# Side-chain changes in a nanobody against a single-stranded DNA-binding protein

The target was a single-stranded DNA-binding protein from Eubacteriales.

Target sequence: MNTVNLIGRLTKDPDISFININGESKKIAKYVLAVDRMGSKEADFILCSVIDKGAEWIENNIKKASRIGIVGSIHTSTYEKNGVSVIKTEIKVKEQYFA

Starting nanobody, numbered sequentially along the chain: QVQLQESGGGLVQPGGSLRLSCAASGSFSDNDLVGWYRQVPGKERELVATITGGDVTRFADSARGRFTISRGNAKNTVYLQMNNLKPEDTAVYYCWSTDLFEPGYPTWGQGTQVTVSS

Here is the predicted structure of the unmutated complex.
Amino acid sequence: MNTVNLIGRLTKDPDISFININGESKKIAKYVLAVDRMGSKEADFILCSVIDKGAEWIENNIKKASRIGIVGSIHTSTYEKNGVSVIKTEIKVKEQYFA
Amino acid sequence: QVQLQESGGGLVQPGGSLRLSCAASGSFSDNDLVGWYRQVPGKERELVATITGGDVTRFADSARGRFTISRGNAKNTVYLQMNNLKPEDTAVYYCWSTDLFEPGYPTWGQGTQVTVSS
């Protein structure tokens, strides 16, 4: 089971672009949610991406500081930055809602 | 990798004001989270304020209503305006940034001393 539910605010306007999947050009939206910690003034900053109709919804409805809810799955990858291995965690978004 | 340099610290009387500056070696990206932490010797760093590329700001309770955080006209500077300073605001203030879209280890400045005393 790999499911995450978050409510947060966008840190800036979403990045809208296109990616090639299996020879097809697909719209992708990338954004970061600032998710408040209960009982704290700190936030977690969570990288999210969504494709196709989800990306169109973001492009048409969502801007900086918009508050949305998402359902998705956690994906990780490893890359090197300045000679140090870094684990990148991001959310592949399945569902998005105004919050 | 961006390098950060703080300035504007110093000695000030209670009730006074200071404006801290954080200058980046290049430009801050719209993808960057930029903020200020402070540290009293022997204690952990504590968050003071942050600002996103979309100018969304957050403040610790100790700072809310007294401090503001803003970007300069050029994309290479972030300011912390501190008003109505109290002795408990005495600390080393660090500028800090991270790329929210290509996460990694944050970049820290060297720190600037703020001392609030009669």

All structures and binding effects here were computed, and confirming them would take experiments.

## Design 1: R58F

Arg58, in the binder's CDR2, formed a salt bridge with target Asp36 and rested against target Ala43. Introducing R58F was predicted to lower binding sharply. The variant could not be placed reliably on the target. Presumably the salt bridge was lost with too little gained in exchange. The starting sequence remained the working design.

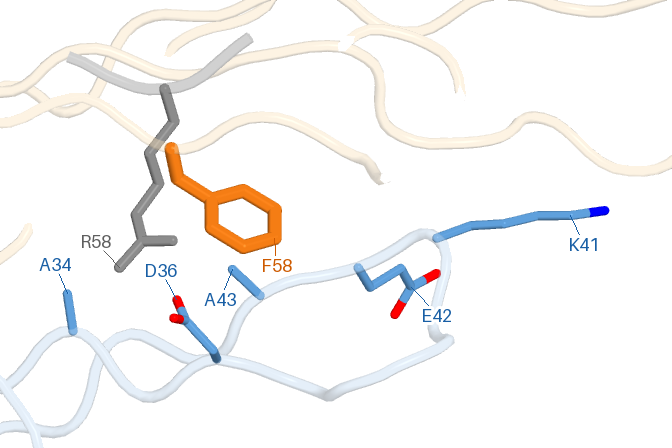
R58F beside target Asp36, Lys41 and Ala43, with the old side chain gray, the new one orange and target residues blue. The close-ups each come from a single predicted structure, whose polar contacts are dashed; the text follows the consensus of the predictions, so the two can differ.

## Design 2: G104R

Gly104, in the binder's CDR3, only grazed target Tyr79, Lys81 and Val86. G104R left the nanobody a much weaker predicted binder and was dropped. No dependable complex emerged, but a long, positive side chain may have been unwelcome so near target Lys81.

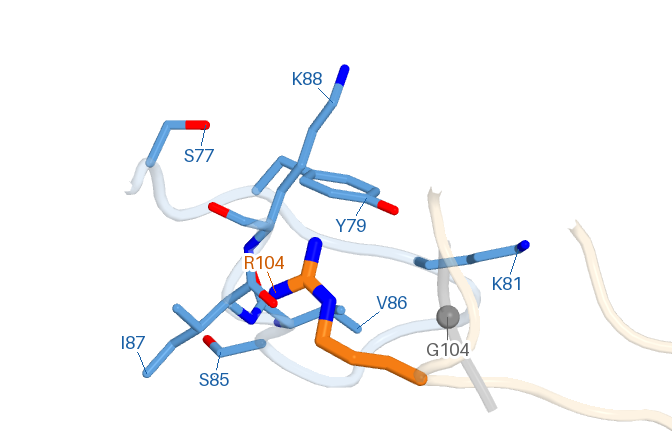
G104R laid onto the earlier design's pose, near target Tyr79, Lys81, Val86 and Lys88.

## Design 3: G54P

Gly54, in CDR2, made a backbone-to-backbone hydrogen bond with target Thr11. Following G54P, computed binding was greatly reduced, and the binding position became uncertain. Proline lacks an amide hydrogen and restricts the backbone, either of which could have disrupted this close pairing of main chains. Glycine stayed.

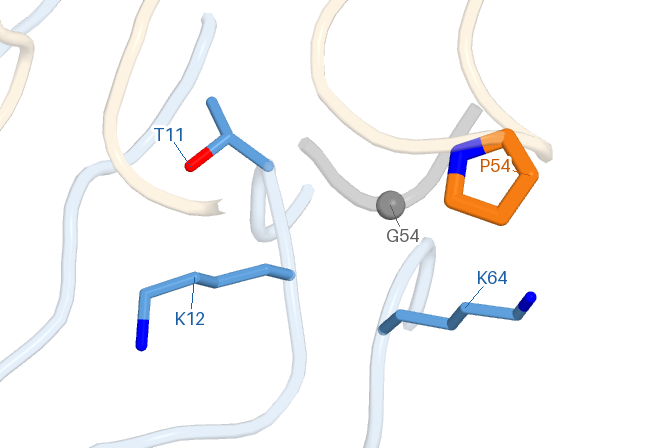
G54P overlaid on the earlier design's pose, with target Thr11, Lys12 and Lys64.

## Design 4: D30S

Asp30, in CDR1, lay against target Lys12. Introducing D30S lowered predicted binding by a wide margin, so it was discarded. There was no trustworthy structure to inspect. Although no salt bridge had been modelled here, the aspartate's negative charge probably complemented the lysine in a way that neutral serine could not.

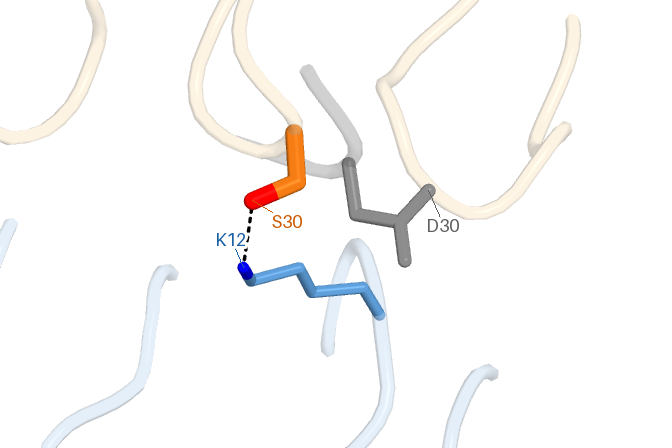
D30S next to target Lys12.

## Design 5: F101Y

Phe101, in CDR3, nestled among target Lys12, Lys30, Tyr31, Val32 and Leu47. F101Y made the nanobody a stronger predicted binder and entered the working design. Tyrosine kept those contacts apart from target Lys30. Its hydroxyl may have suited a hydrophobic patch edged with lysines, but no new hydrogen bond appeared to explain the gain.

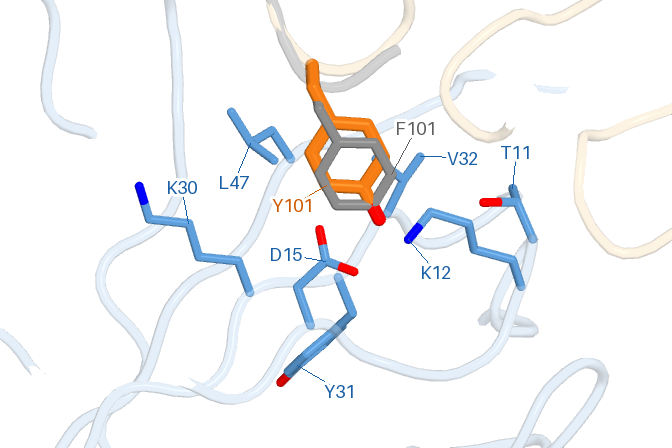
F101Y among target Lys12, Lys30, Tyr31, Val32 and Leu47.

## Design 6: P103L

The backbone of Pro103, in CDR3, was hydrogen-bonded to target Tyr79. Following P103L, modelled binding was reduced, and the change was not kept. Leucine lost that bond and merely brushed target Phe45 and Thr89. Next door, binder Glu102 traded its backbone hydrogen bond to target Lys81 for a salt bridge. The larger side chain seems to have shifted the loop without finding useful packing.

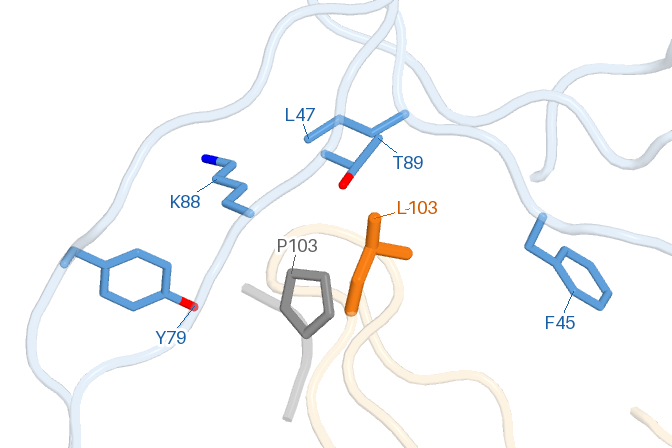
P103L with target Phe45, Tyr79 and Thr89.

## Design 7: D99E/P103M/G104W

In CDR3, Asp99 lightly touched target Lys81, Pro103 bonded through its backbone to target Tyr79, and Gly104 skimmed target Lys81 and Val86. Introducing D99E/P103M/G104W was predicted to lower binding severely, and no convincing complex formed. The added bulk may have distorted the loop, though no single change could be blamed. All three were set aside.

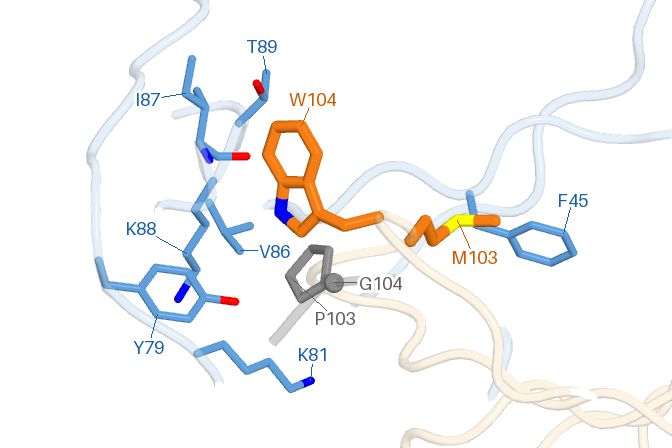
P103M and G104W laid onto the earlier design's pose, near target Phe45, Tyr79, Lys81 and Val86.

## Design 8: P103G

Binder Pro103 still held target Tyr79 through a backbone hydrogen bond. P103G left the nanobody a stronger binder in the predictions and joined F101Y in the working design. Glycine preserved that bond, while binder Val56 lost its packing against target Ala65 and binder Glu102 lost its backbone bond to target Lys81. Those losses did not explain an improvement. Possibly a small, flexible residue let the loop reach the target with less strain.

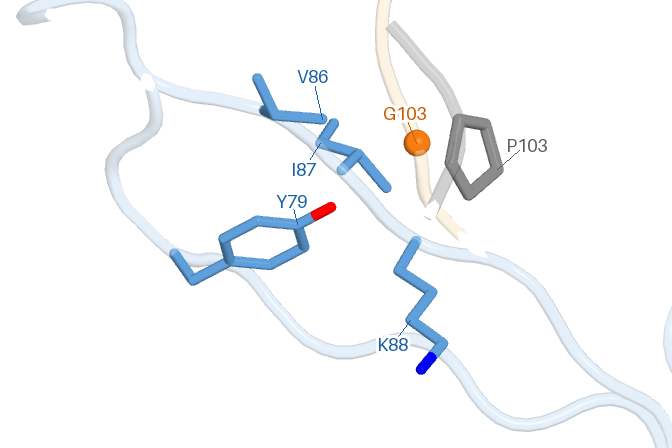
P103G beside target Tyr79, Val86, Ile87 and Lys88.

## Design 9: R58F

With F101Y/P103G in place, binder Arg58 still paired with target Asp36 and leaned on target Ala43. Following R58F, predicted binding was reduced, so arginine stayed. This time a complex could be modelled: the ring sat against target Ala34, Ala43 and Phe45, and binder Val56 settled against target Thr11. The new hydrophobic packing apparently fell short of repaying the lost salt bridge in this background.

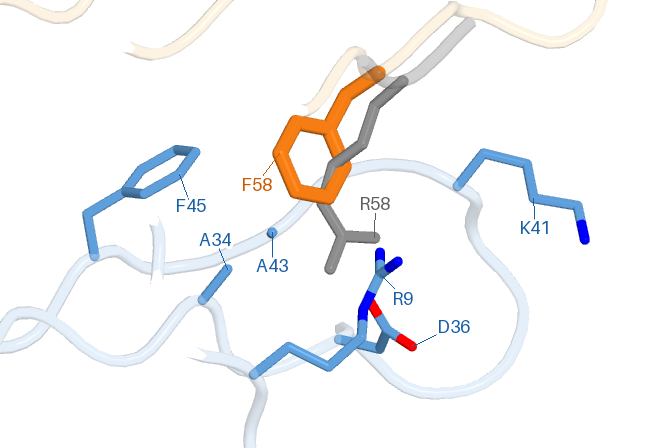
R58F among target Ala34, Asp36, Ala43 and Phe45.

## Design 10: N31I/G54N/V56P

Asn31, in CDR1, grazed target Lys12 and Asp15. In CDR2, the Gly54 backbone bonded to target Thr11 and Lys64, while Val56 made only glancing contact with target Leu10, Thr11 and Ala65. Introducing N31I/G54N/V56P lowered computed binding drastically and left the complex unresolved. Losing the glycine and placing a proline nearby could have reshaped CDR2, but the three effects could not be separated. None was kept.

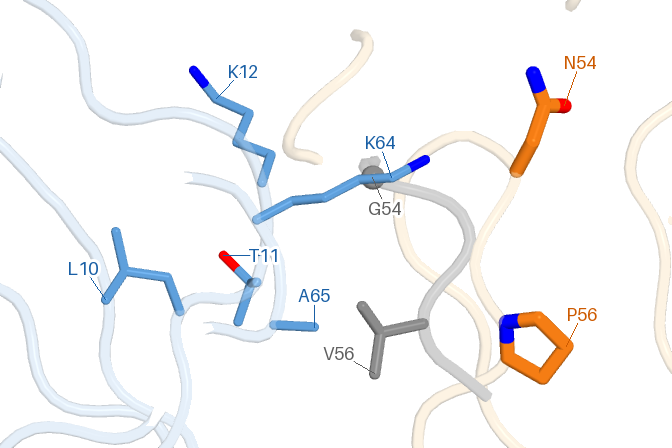
G54N and V56P superimposed on the earlier design's pose, with target Leu10, Thr11, Lys64 and Ala65.

## Design 11: Y101E

Binder Tyr101 now contacted target Lys12, Lys30, Tyr31, Val32 and Leu47, and its backbone bonded to target Lys88. Y101E left the nanobody a far weaker predicted binder, with no reliable placement, and was rejected. Glutamate might look like a match for the surrounding lysines, but the result suggested that this site depended more on an aromatic ring covering its nonpolar surface.

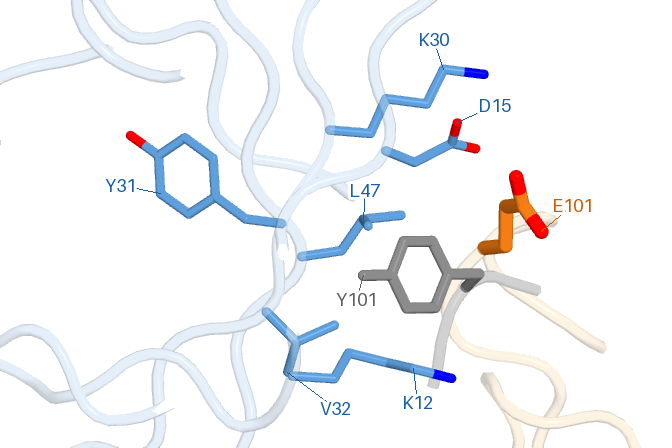
Y101E amid target Lys12, Lys30, Tyr31, Val32 and Leu47.

## Design 12: V56L

Val56, in CDR2, only just reached target Leu10, Thr11 and Ala65. Following V56L, predicted binding was essentially unaltered, and the working design kept valine. The longer leucine lay against target Arg9, but binder Gly54 lost its bond to target Lys64. The backbone bond to target Tyr79 also passed from binder Gly103 to Glu102. Gains and losses probably cancelled.

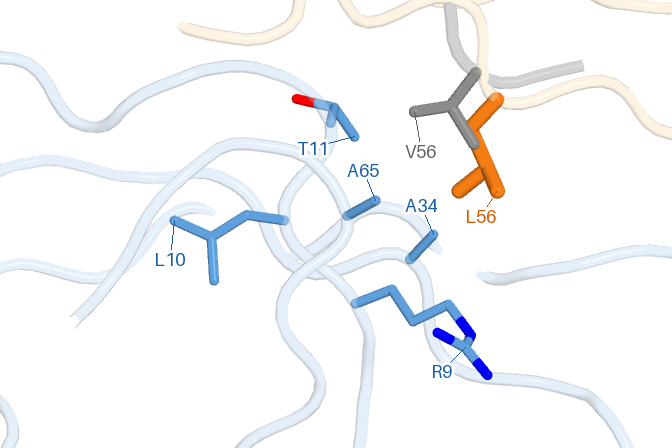
V56L near target Arg9, Leu10, Thr11 and Ala65.

## Design 13: L100F

Leu100, in CDR3, was tucked against target Thr11, Val32 and Phe45. Introducing L100F was predicted to lower binding steeply, so leucine stayed. No credible bound structure was obtained. Since both residues are hydrophobic, shape was the likely problem: a broad, rigid ring may not have fitted the space that held a branched leucine.

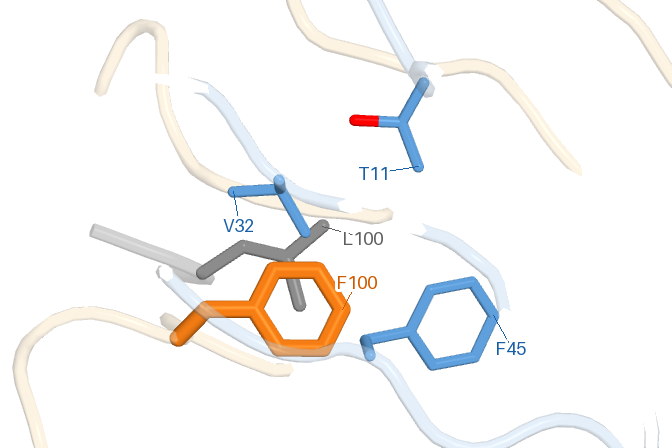
L100F with target Thr11, Val32 and Phe45.

## Design 14: V56L/R58F/G104F

Binder Val56 skimmed target Leu10, Thr11 and Ala65, binder Arg58 engaged target Asp36 and Ala43, and binder Gly104 grazed target Val86. V56L/R58F/G104F made the nanobody a stronger predicted binder, and all three changes were carried forward.

Binder Leu56 reached target Arg9, and binder Phe58 spread across target Ala34, Lys41, Glu42, Ala43 and Phe45. Binder Phe104 only brushed target Val86 and Ile87. Target Lys41 gained a main-chain hydrogen bond with binder Phe59 and packed against binder Arg64 in place of Asp61. Binder Tyr105 came to rest on target Lys81, while binder Gly54 lost its bond to target Lys64.

Alone, V56L had been neutral and R58F harmful, and G104F had not been tested separately. The combination may have seated CDR2 more snugly, but no one change could take the credit.

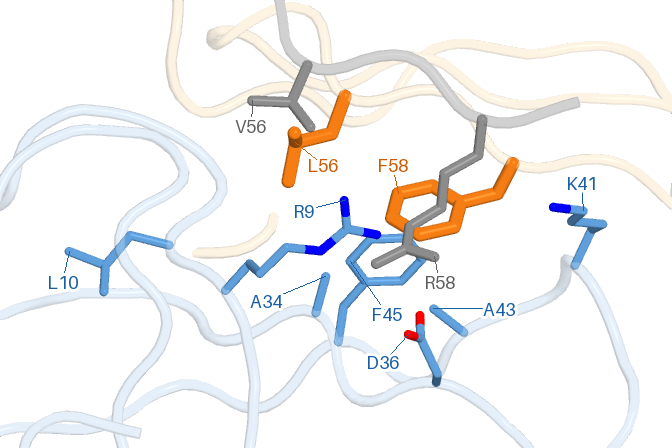
R58F and V56L with target Arg9, Ala34, Lys41, Ala43 and Phe45.

## Design 15: Y105G

Tyr105, in CDR3, lay along target Lys81 and hydrogen-bonded to target Asn82. Following Y105G, modelled binding was reduced, and tyrosine was retained. The new glycine made no lasting contact, and binder Gly103 lost its bond to target Tyr79. Binder Phe104 picked up packing against target Lys81 and Val86, apparently too little to replace a side chain offering both a ring and a polar group.

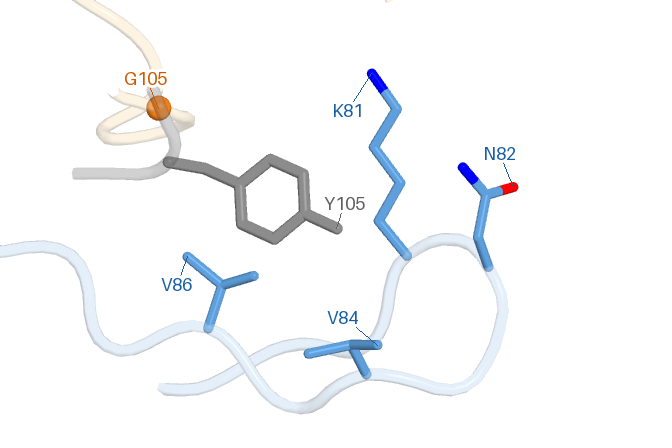
Y105G beside target Lys81, Asn82, Val84 and Val86.

## Design 16: F58D/F59L/G103N

Binder Phe58 covered the target patch around Ala34, Ala43 and Phe45, while the backbones of binder Phe59 and Gly103 bonded to target Lys41 and Tyr79, respectively. Introducing F58D/F59L/G103N lowered predicted binding heavily, leaving no clear binding position, and the set was dropped. Aspartate would plausibly suit neither that nonpolar patch nor nearby target Asp36 and Glu42, though the other changes may also have contributed.

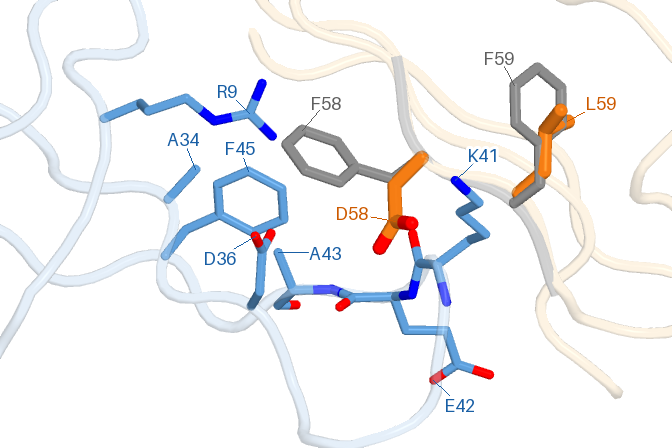
F58D and F59L laid onto the earlier design's pose, near target Asp36, Lys41, Glu42 and Phe45.

## Design 17: E102I

Glu102, in CDR3, hydrogen-bonded to target Tyr79. E102I left the nanobody a weaker computed binder and was not adopted. Isoleucine packed against that tyrosine instead, and the backbone bonds from binder Tyr101 to target Lys88 and binder Gly103 to target Tyr79 disappeared. Binder Tyr101 gained contact with target Asp15, while binder Tyr105 left target Lys81 for Val86 and the Ile87 backbone. The rearrangement seemingly did not compensate for the lost polar network.

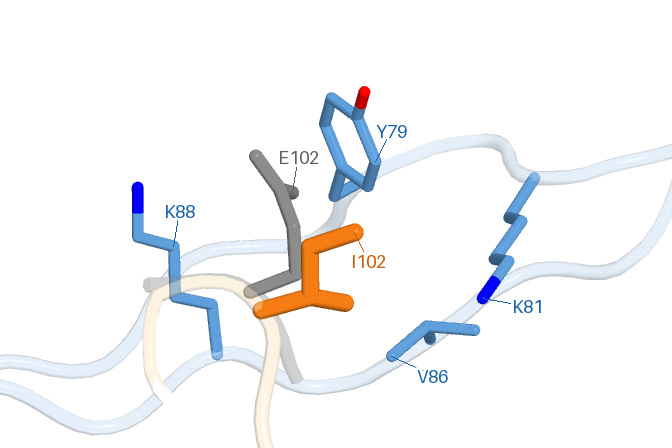
E102I with target Tyr79, Lys81, Val86 and Lys88.

## Design 18: G54Q

Binder Gly54 still paired with the backbone of target Thr11. Following G54Q, predicted binding was strongly reduced, so glycine remained. Glutamine touched target Lys12 and Lys64 and bonded to the backbone of target Asp13. However, binder positions 52 and 54 both lost their hydrogen bonds to target Thr11, and binder Phe58 lost contact with target Lys41. Making room for a side chain probably pushed CDR2 out of register.

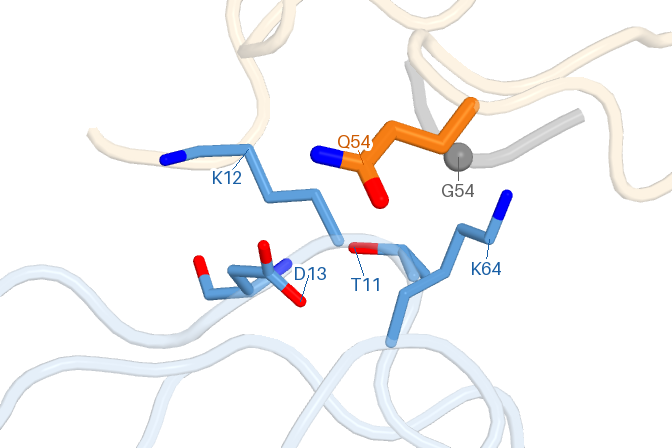
G54Q near target Thr11, Lys12, Asp13 and Lys64.

## Design 19: G54P

Binder Gly54, bonded to the target Thr11 main chain, now shared its loop with Leu56 and Phe58. Introducing G54P here was predicted to lower binding sharply, as in the starting sequence, and it was discarded. Again the complex was poorly defined, consistent with this position needing glycine's small size and backbone freedom.

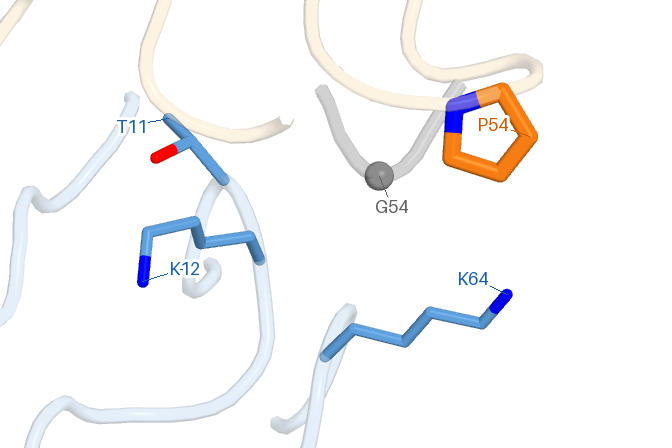
G54P placed on the earlier design's pose, beside target Thr11, Lys12 and Lys64.

## The final design

The best overall was design 14, carrying V56L/R58F/F101Y/P103G/G104F. Its predicted binding was far better than that of the starting nanobody, and its interface was modelled with confidence.

Final sequence: QVQLQESGGGLVQPGGSLRLSCAASGSFSDNDLVGWYRQVPGKERELVATITGGDLTFFADSARGRFTISRGNAKNTVYLQMNNLKPEDTAVYYCWSTDLYEGFYPTWGQGTQVTVSS

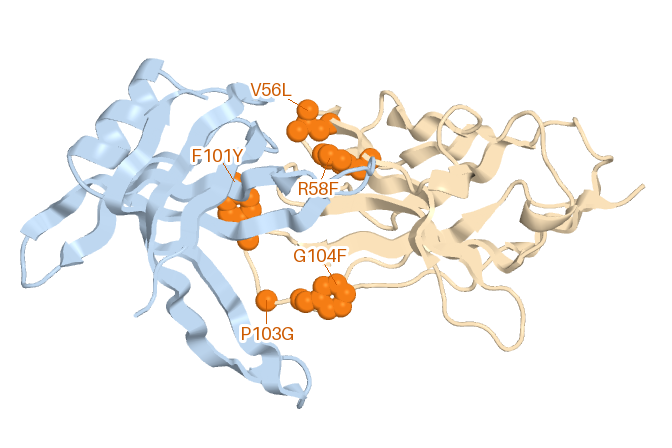
The whole final complex, with the target pale blue, the binder pale orange and side chains that differ from the start as orange spheres.

## What this target wants from a binder

In CDR3, the predictions favored leucine at position 100 against target Thr11, Val32 and Phe45, and an aromatic residue at 101, preferably tyrosine, over target Tyr31, Val32 and Leu47. They also favored Glu102 and a small Gly103 for hydrogen bonding to target Tyr79, and Tyr105 for reaching target Lys81 and Asn82.

In CDR2, they favored Gly54, which together with Thr52 held the backbone of target Thr11. Binder Leu56 against target Arg9 and binder Phe58 over target Ala34, Ala43 and Phe45 came out ahead only as a set with Phe104. Otherwise, arginine paired with target Asp36 was preferred at position 58. In CDR1, acidic Asp30 beside target Lys12 fared much better than serine.

The predictions argued against replacing the binder's Gly54, enlarging Leu100 to phenylalanine, trading the ring at 101 for an acid, making 102 hydrophobic, adding bulk at 103, putting arginine at 104 or removing the side chain at 105. New side-chain contacts generally did not pay when they cost the backbone hydrogen bonds to target Thr11 or Tyr79.